Q: How does an antibody hold a surface where greasy isoleucine and phenylalanine side chains sit right beside acidic and basic ones? The target here is a DUF2283 domain-containing protein from Bacillales, and the binder is an antibody Fv with a heavy chain (H:) and a light chain (L:). Residues are numbered sequentially along each chain.

Target sequence: MYVQKENEKINYDKEHDVLYIFIGPPRMAYEDEVSPGIFLRKDDDTDEVIGAIIMGYRKIDIDHLINVIPFQIDFKRINEQFIN

Starting binder, VH and VL: VH: QVQLLESGGKLVKPGGSLRLSCAASGFTFDDDSMIWIRQAPGKGLEWISYIGSLGLIKIYADSLMGRFTISRDNAKNSLYLQMNSLRTEDTAVYYCARDETVYDDSGNEVEYIGHWGQGTLVTVSS VL: DIVMTQSPLSLPVTPGEPASISCRSSQSLLYSDGNNYLEWYLQKPGQSPQLLIYLASNRASGVPDRFSGSGSGTDFTLKISRVEAEDAGVYYCMQSLLYPRTFGGGTKVEIK

Predicted complex (target, then binder):
Amino acid sequence: MYVQKENEKINYDKEHDVLYIFIGPPRMAYEDEVSPGIFLRKDDDTDEVIGAIIMGYRKIDIDHLINVIPFQIDFKRINEQFIN
Amino acid sequence: QVQLLESGGKLVKPGGSLRLSCAASGFTFDDDSMIWIRQAPGKGLEWISYIGSLGLIKIYADSLMGRFTISRDNAKNSLYLQMNSLRTEDTAVYYCARDETVYDDSGNEVEYIGHWGQGTLVTVSS
Amino acid sequence: DIVMTQSPLSLPVTPGEPASISCRSSQSLLYSDGNNYLEWYLQKPGQSPQLLIYLASNRASGVPDRFSGSGSGTDFTLKISRVEAEDAGVYYCMQSLLYPRTFGGGTKVEIK
Repeated sequence: MYVQKENEKINYDKEHDVLYIFIGPPRMAYEDEVSPGIFLRKDDDTDEVIGAIIMGYRKIDIDHLINVIPFQIDFKRINEQFIN
Repeated sequence: QVQLLESGGKLVKPGGSLRLSCAASGFTFDDDSMIWIRQAPGKGLEWISYIGSLGLIKIYADSLMGRFTISRDNAKNSLYLQMNSLRTEDTAVYYCARDETVYDDSGNEVEYIGHWGQGTLVTVSS
Repeated sequence: DIVMTQSPLSLPVTPGEPASISCRSSQSLLYSDGNNYLEWYLQKPGQSPQLLIYLASNRASGVPDRFSGSGSGTDFTLKISRVEAEDAGVYYCMQSLLYPRTFGGGTKVEIK
């Protein structure tokens, strides 16, 4: 399932259980794996965190995600809209 | 016409809590991210919090030390700031602001703060 | 955080004369798209701030052409070609390249 607005995009790949999070306007990014299966999207130019890619989302402890992702995510609403 | 109207600012004691509201009209509220910015009396501007257009992603200035929560209700065209464990240094006029999209000459999408509310005064004092 | 430094702190001007306000950032605001992510705001007495300039040099809608922004990298300037009484207030620069957004300390323009 895919939900898109210009400055906040959430895409959940149900087939592969991957949650994609994009922050702000479209920008070129690289992926930095900060924990197994958890990637921060980082701006190619500034290295600012501009999103996340979470593989195996349904299996990962939410408290672990909070610890390694440096921005706040409303996991309850994401689960309600995309997972449950 | 774009309008942003803050409310809820009042005198509170240190350690107290307060919830600010911002009513939006004149634009498609759920297309834009929203911001809180504050200004202590006689001082400059401080960006303090951001919330994405869907309300799922939030960013806070470190100076808040986890004491504030930004939220929005897109069905009501409303933005909120829940402030807990208030301190005297939180005394300020609080502005809600609209993070608007413009395109440069090359078609790149950029954001700027195009509209500000009137502000609401929060005073934290014994 | 990117530190924004403005000068002067206070700028008394005679109506009809030019004014120039400086803003310096602790790191470059020039992004790979060729834009400098620097904005200028005016807060008139008793009012909320209003946008004057975005992307260092673009005037916002309704802003008179006596206002111009320039600069690149870490050094930026706002110029008012002929100051009018309504231009009195505090001018702020803000960087919009990184979160958190950060403002300069302000420059108070006073009409003599």

A: The binder has to cover the greasy patches without stranding a charge, and it has to pair its own charges with opposite ones. Unmarked residues below belong to the target. A model predicts both the structures and the binding outcomes discussed here; no assay has measured either. The starting design is the first baseline.

Q: Trial 1 makes two substitutions in the heavy chain, H:D30Q in CDR-H1 and H:G55Y in CDR-H2. Are they expected to strengthen the hold on the target?

A: No, binding is predicted to get weaker, and the baseline stays. H:Asp30 forms a salt bridge with Lys5, and the backbone of H:Gly55 hydrogen-bonds to Glu8 and Arg77. Neutral Gln cannot form that salt bridge. The model settles on no reliable placement for the new pair, so their contacts can't be read or the blame divided.

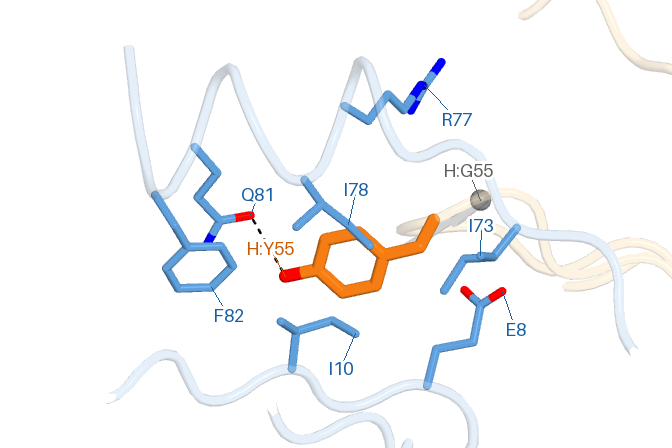
Close-up of H:G55Y, old side chain gray and new one orange, with target residues including Glu8, Arg77 and Ile78 in blue. The close-ups each come from a single predicted structure, whose polar contacts are dashed; the text counts only contacts that most of the models share.

Q: Trial 2 puts tryptophan at the same CDR-H1 position, H:D30W, and adds H:G52H in CDR-H2. How would you rate that as a modification?

A: Harmful, most likely, and by a large margin, so the baseline stays. The salt bridge from H:Asp30 to Lys5 is again at stake, since Trp carries no charge. H:Gly52 only grazes Asn7 and Glu8 beforehand. Once more the modelled placement is too uncertain to show what either new side chain does.

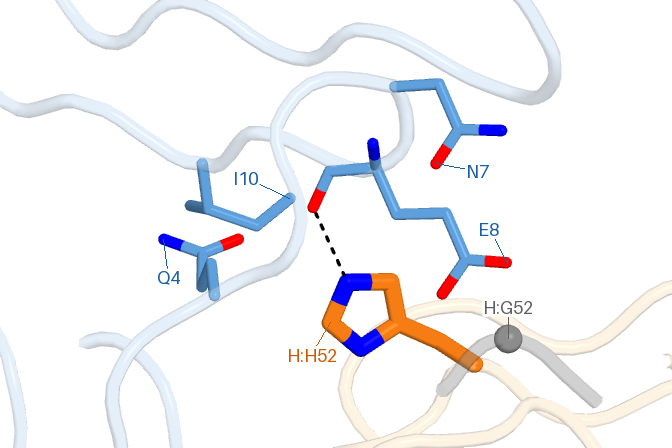
Close-up of H:G52H near target residues Gln4, Asn7, Glu8 and Ile10.

Q: Trial 3 combines four substitutions: H:Y50T and H:L56W in CDR-H2, H:E109L in CDR-H3, and L:L98K in CDR-L3. Is the result expected to be a stronger or weaker binder?

A: Stronger, by prediction, and all four carry into the new baseline. H:Leu56 touches Ile10, Arg77 and Ile78; H:Trp56 spreads further, to Val3, Glu8, Gln81 and Phe82, with its backbone bonds to Glu8 and Asp74 intact. H:Glu109 sits near Glu6, a like charge that Leu removes while still touching Pro25 and Pro26. L:Lys98 keeps its predecessor's contacts with Thr46 and Glu48, and H:Tyr50 had only marginal contact to lose. The gain can't be assigned to any one of them.

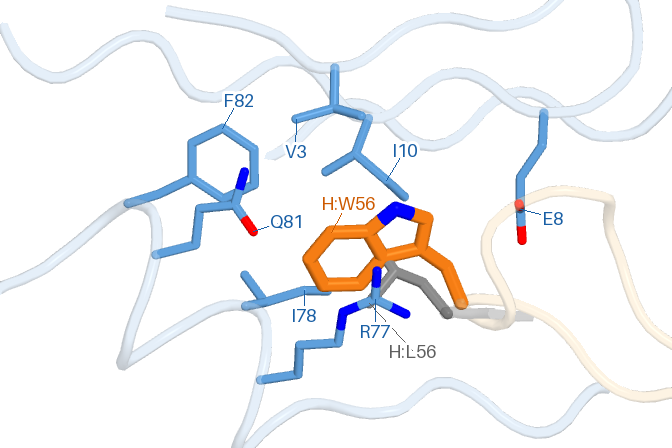
Close-up of H:L56W with target residues Val3, Glu8, Ile10, Arg77, Ile78, Gln81 and Phe82.

Q: Trial 4 returns to H:Gly52 in CDR-H2, this time with serine, H:G52S. True or false: it is expected to change binding very little?

A: True; it is predicted to be about level, and the baseline stays. H:Ser52 gains a hydrogen bond and closer contact with Glu8. Meanwhile H:Gly55 and H:Ile57 lose backbone hydrogen bonds to that same residue. The likely reading is an exchange of contacts rather than a net gain.

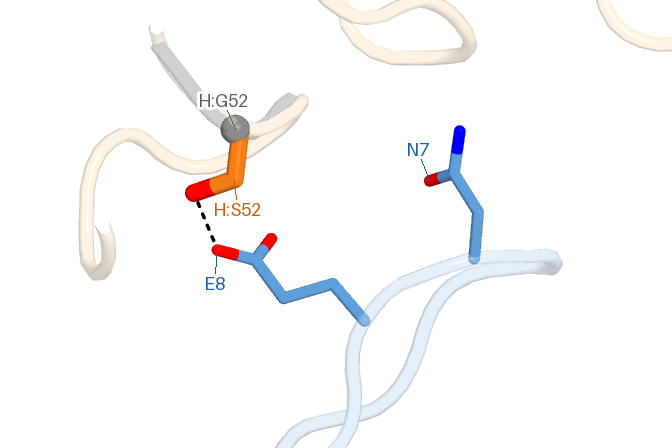
Close-up of H:G52S beside target residues Asn7 and Glu8.

Q: Trial 5 is a single substitution in CDR-H3, H:Y103N. Does it strengthen the predicted hold on the target?

A: No, binding is predicted to stay roughly where it was, and so does the baseline. H:Tyr103 makes only slight contact with Glu6, and H:Asn103 makes none that lasts. Little was resting on this side chain, which probably explains the small effect.

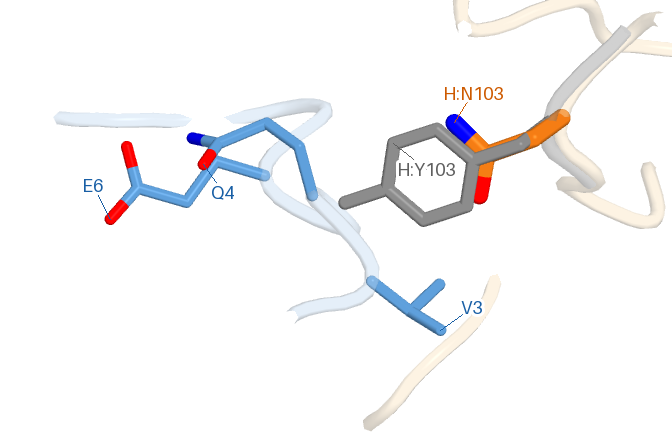
Close-up of H:Y103N near target residues Val3, Gln4 and Glu6.

Q: Trial 6 changes two positions altered earlier, with H:W56S in CDR-H2 and H:L109K in CDR-H3. How do you rate the pair?

A: Harmful, most likely, so the baseline is unchanged. H:Ser56 keeps the backbone bonds to Glu8 and Asp74 and adds a side-chain hydrogen bond to Glu8, but of Trp's wide contact only Ile78 remains. H:Lys109 still touches Pro25 and Pro26 but leaves Glu6. A small polar side chain probably covers this greasy patch poorly, though the lysine may share the blame.

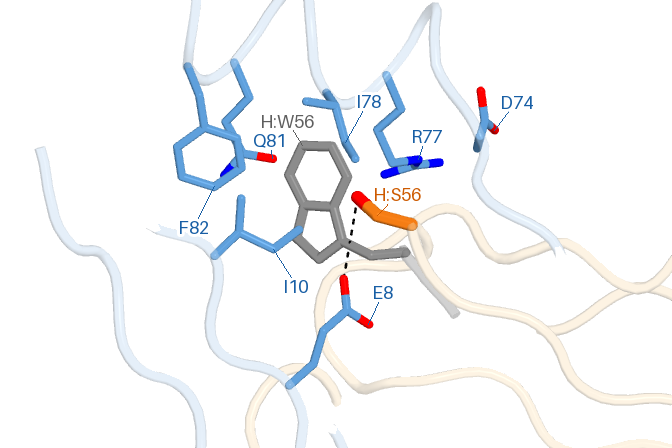
Close-up of H:W56S with target residues Glu8, Ile10, Asp74, Arg77, Ile78, Gln81 and Phe82.

Q: Trial 7 tries H:W56L, which restores the starting residue in CDR-H2, together with H:Y112K in CDR-H3. Stronger or weaker, by prediction?

A: Stronger, and both substitutions join the baseline. H:Leu56 covers less than Trp, keeping Ile10, Arg77 and Ile78 along with the backbone bonds to Glu8 and Asp74. Position 112 has no steady target contact before or after. H:Glu111 even loses a hydrogen bond to Asn7. The contacts don't explain the predicted gain, and the two changes aren't separated.

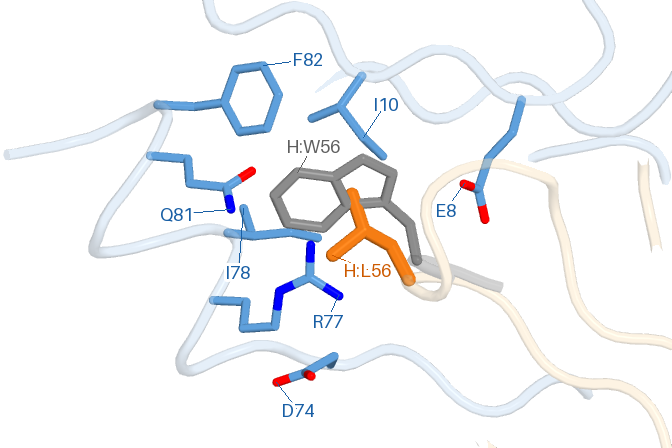
Close-up of H:W56L with target residues Glu8, Ile10, Asp74, Arg77, Ile78, Gln81 and Phe82.

Q: Trial 8 makes four heavy-chain substitutions: H:S33T in CDR-H1, and H:T101V, H:L109E and H:V110T in CDR-H3. True or false: binding should change very little?

A: False; binding is predicted to deteriorate, and the baseline stays. H:Thr33 keeps the hydrogen bond to Asn7 that H:Ser33 made. H:Thr101, however, held Lys5 and hydrogen-bonded to Asn7, and H:Val101 has no steady contact. H:Glu109 keeps the two prolines but loses Lys5 and a backbone hydrogen bond to Arg27. Position 110 stays marginal. Valine's inability to hydrogen-bond through its side chain may contribute, but four changes arrive together.

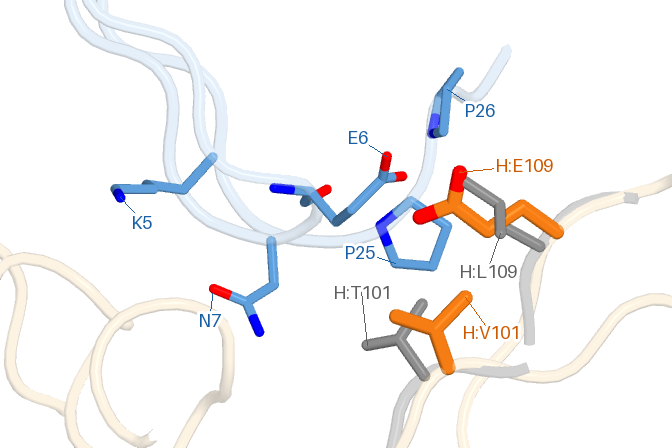
Close-up of H:L109E and H:T101V near target residues Lys5, Glu6, Asn7, Pro25 and Pro26.

Q: Trial 9 pairs H:S33N in CDR-H1 with H:G55S in CDR-H2. Would they be expected to strengthen binding?

A: No, binding is predicted to get much weaker, and the baseline stays. Beforehand, H:Ser33 hydrogen-bonds to Asn7 and the backbone of H:Gly55 hydrogen-bonds to Glu8. Afterward the model gives no trustworthy position for either residue. The contacts therefore can't say which change does the damage, or how.

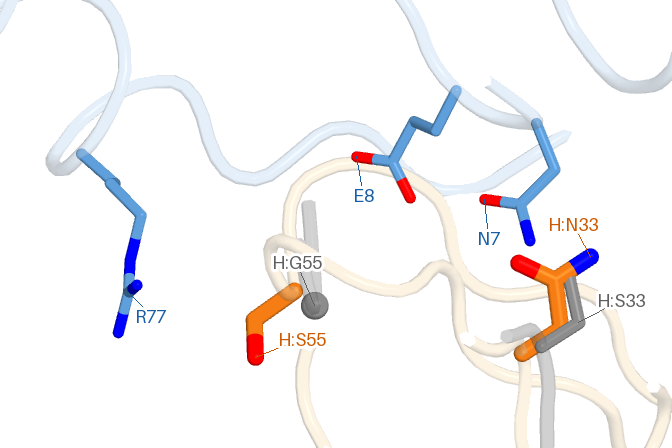
Close-up of H:G55S and H:S33N near target residues Asn7, Glu8 and Arg77.

Q: Trial 10 moves to CDR-L3 with L:K98Q and L:Y99F. How would you rate these?

A: Harmful, most likely, and severely so; the baseline stays. L:Gln98 has only light contact with Thr46 and Glu48, where L:Lys98 sat firmly against both. L:Phe99 keeps the backbone hydrogen bond to Glu48, while H:Leu109 loses its own to Arg27. These modest shifts don't account for so large a predicted drop.

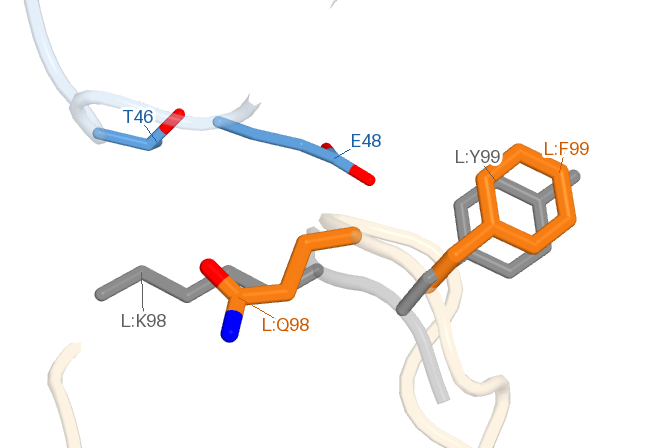
Close-up of L:K98Q and L:Y99F with target residues Thr46 and Glu48.

Q: Trial 11 is a lone substitution late in CDR-H2, H:K58S. Is the result expected to be stronger or weaker?

A: Stronger, by a large predicted margin, and H:Ser58 enters the baseline. H:Lys58 pairs backbone to backbone with Gln72 and lays its side chain against it. Serine keeps the backbone pairing and gives up the side-chain contact. H:Ile59 now reaches Phe71, though H:Tyr60 loses a hydrogen bond to Gln72. A short, uncharged side chain seems to suit this spot better than a long, charged one.

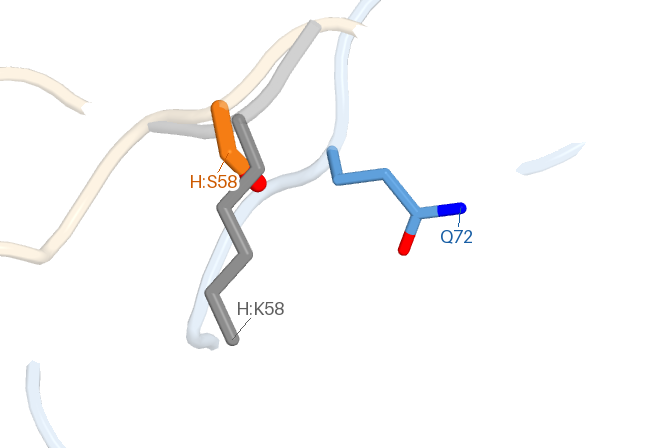
Close-up of H:K58S beside target residue Gln72.

Q: Trial 12 swaps one greasy residue for another in CDR-L3, L:L97I. True or false: it should change binding very little?

A: True, by prediction, and the baseline stays. Both L:Leu97 and L:Ile97 rest against Thr46. The two are alike in size and greasiness, which probably explains the even result.

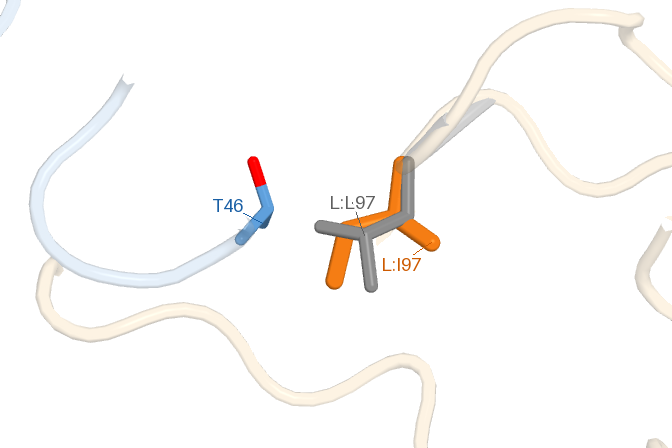
Close-up of L:L97I against target residue Thr46.

Q: Trial 13 revisits position 58 in CDR-H2, now with an acid, H:S58D. Does it strengthen the predicted hold?

A: No, binding is predicted to get much weaker, so H:Ser58 stays. The backbone pairing with Gln72 survives, and H:Asp58 even adds side-chain contact there. H:Ile59, though, loses Phe71. With lysine also predicted to be inferior here, a charge of either sign appears unwelcome.

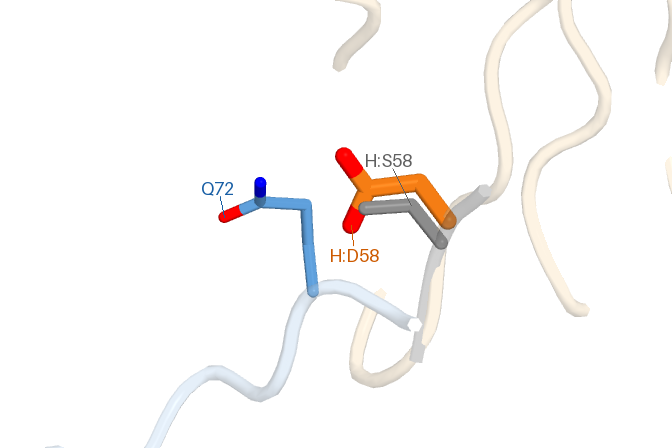
Close-up of H:S58D beside target residue Gln72.

Q: Trial 14 makes four substitutions: H:L54E and H:S58F in CDR-H2, with L:L97V and L:Y99F in CDR-L3. How do they rate?

A: Harmful, most likely, by a large margin; the baseline stays. The whole modelled pose shifts. H:Leu54 touches Glu8 and bonds to it through its backbone, but H:Glu54 loses both, perhaps because like charges repel. H:Phe58 keeps the backbone pairing and spreads over Gln72 and Asp74. L:Val97 and L:Phe99 are left with slight contacts, and hydrogen bonds to Asn7 from H:Asp31, H:Ser33 and H:Ser53 disappear. The changes can't be ranked by harm.

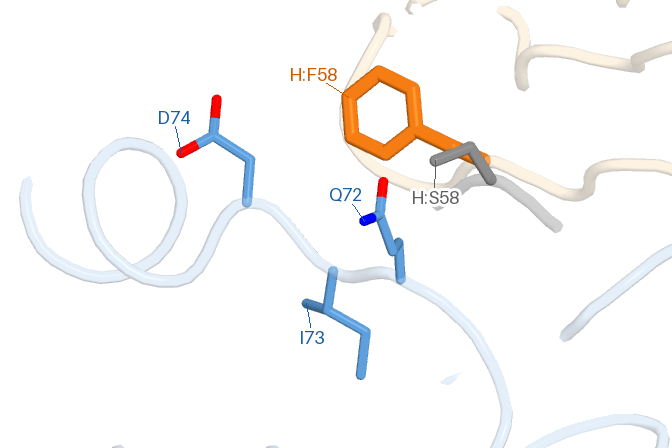
Close-up of H:S58F near target residues Gln72, Ile73 and Asp74.

Q: Trial 15 also changes four heavy-chain residues: H:D32T in CDR-H1, H:S53D and H:L54V in CDR-H2, and H:L109Y in CDR-H3. Stronger or weaker?

A: Much weaker, by prediction, and the baseline stays. H:Ser53 hydrogen-bonds to Asn7 through both backbone and side chain. H:Asp53 instead bonds to the backbone of Glu8, which places two negative charges close together, a plausible penalty. H:Val54 loses a backbone bond to Glu8, and H:Tyr109 touches Pro25 and Arg27 but drops its backbone bond to Arg27. H:Asp32 had little contact to lose. H:Thr101 also lets go of Lys5, so no single cause stands out.

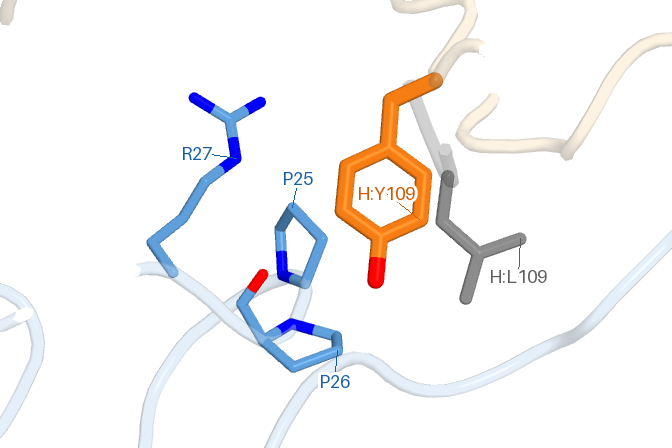
Close-up of H:L109Y with target residues Pro25, Pro26 and Arg27.

Q: Trial 16 returns to CDR-L3 with L:K98T and L:Y99L. True or false: little change is expected?

A: True; the pair is predicted to be about level, and the baseline stays. L:Thr98 keeps Glu48 but leaves Thr46, and L:Leu99 retains the backbone hydrogen bond to Glu48. That bond doesn't depend on a tyrosine side chain, which may be why the swap is tolerated. It also means that losing the lysine's charge can't by itself explain trial 10.

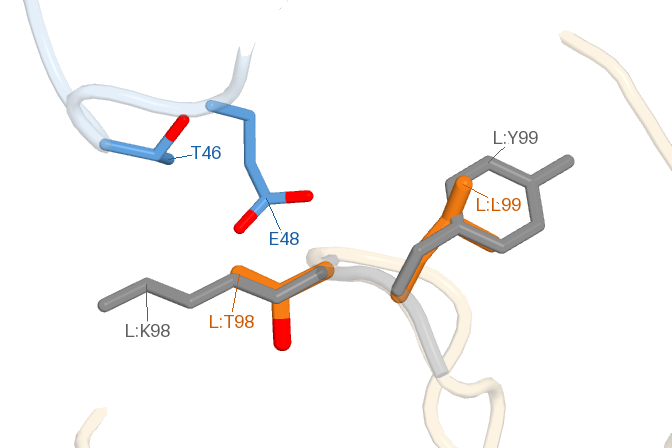
Close-up of L:K98T and L:Y99L with target residues Thr46 and Glu48.

Q: Trial 17 tests H:L56I in CDR-H2. Does it strengthen predicted binding?

A: No, binding is predicted to stay roughly where it was, and H:Leu56 remains in the baseline. H:Ile56 keeps the backbone bonds to Glu8 and Asp74 and the contact with Arg77 and Ile78, and also touches Ile10. The two side chains are similarly sized and greasy, so near equivalence is unsurprising.

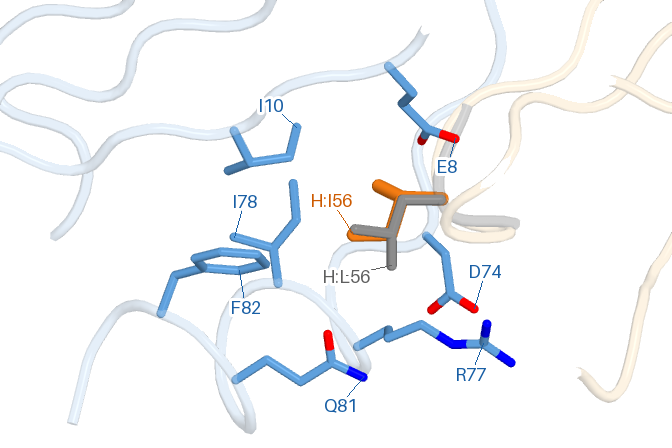
Close-up of H:L56I with target residues Glu8, Ile10, Asp74, Arg77, Ile78, Gln81 and Phe82.

Q: Trial 18 pairs L:Y37N in CDR-L1 with L:Y99S in CDR-L3. How would you rate it?

A: Neutral, most likely, and the baseline stays. L:Tyr37 hydrogen-bonds to Arg27, and L:Asn37 has no steady contact. L:Ser99 keeps the backbone hydrogen bond to Glu48. The lost bond to Arg27 apparently counts for little in the prediction.

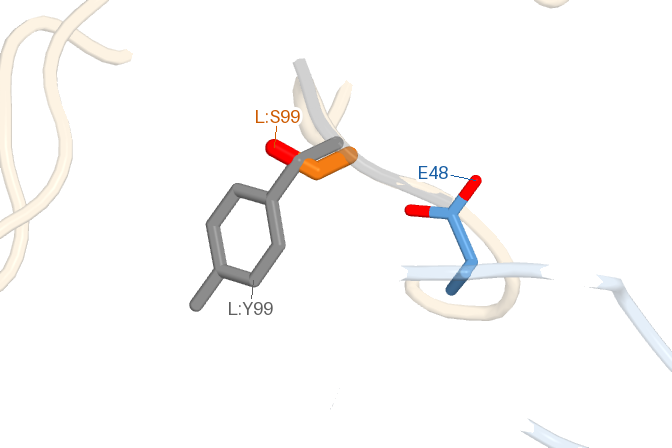
Close-up of L:Y99S beside target residue Glu48.

Q: Which design ends up as the overall best?

A: It is the baseline set in trial 11, predicted to be a far stronger binder than the start. It differs by H:Y50T, H:K58S, H:E109L, H:Y112K and L:L98K; position 56 is leucine again.

Final binder, VH and VL: VH: QVQLLESGGKLVKPGGSLRLSCAASGFTFDDDSMIWIRQAPGKGLEWISTIGSLGLISIYADSLMGRFTISRDNAKNSLYLQMNSLRTEDTAVYYCARDETVYDDSGNLVEKIGHWGQGTLVTVSS VL: DIVMTQSPLSLPVTPGEPASISCRSSQSLLYSDGNNYLEWYLQKPGQSPQLLIYLASNRASGVPDRFSGSGSGTDFTLKISRVEAEDAGVYYCMQSLKYPRTFGGGTKVEIK

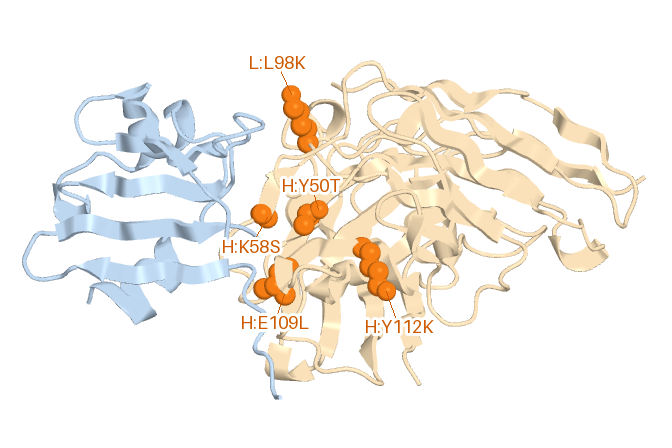
The whole final complex, target pale blue and binder pale orange, with side chains that differ from the start as orange spheres.

Q: So what does this target want from a binder?

A: The predictions favor a CDR-H2 that lies along the target, its backbone bonded to Glu8, Gln72 and Asp74. At H:56 they favor a mid-sized greasy side chain: Leu and Ile come out level, while Trp and Ser each fare worse in paired trials. H:Ile57, never varied, fills the greasy patch of Ile21, Ile23, Phe71 and Ile73. The clearest lesson is at H:58, where small, uncharged Ser beats Lys and Asp in single substitutions; Phe also fails, but in company.

Near Asn7 and Glu8, the predictions favor keeping H:Ser33, H:Ser53, H:Leu54 and H:Gly55, and avoiding new acids beside Glu8, though those changes were tested only in groups. Keeping H:Asp30 near Lys5 and H:Thr101 against it looks prudent on the same limited evidence. At H:109, Leu beside the prolines is favored over Glu, Lys and Tyr, again never in isolation.

The light chain is more forgiving. L:97 accepts Leu or Ile against Thr46, and L:99 holds Glu48 through its backbone, so Leu or Ser can stand in for Tyr. L:98 accepts Lys or Thr, yet Gln there, paired with Phe99, is predicted to be far worse for reasons the contacts leave open.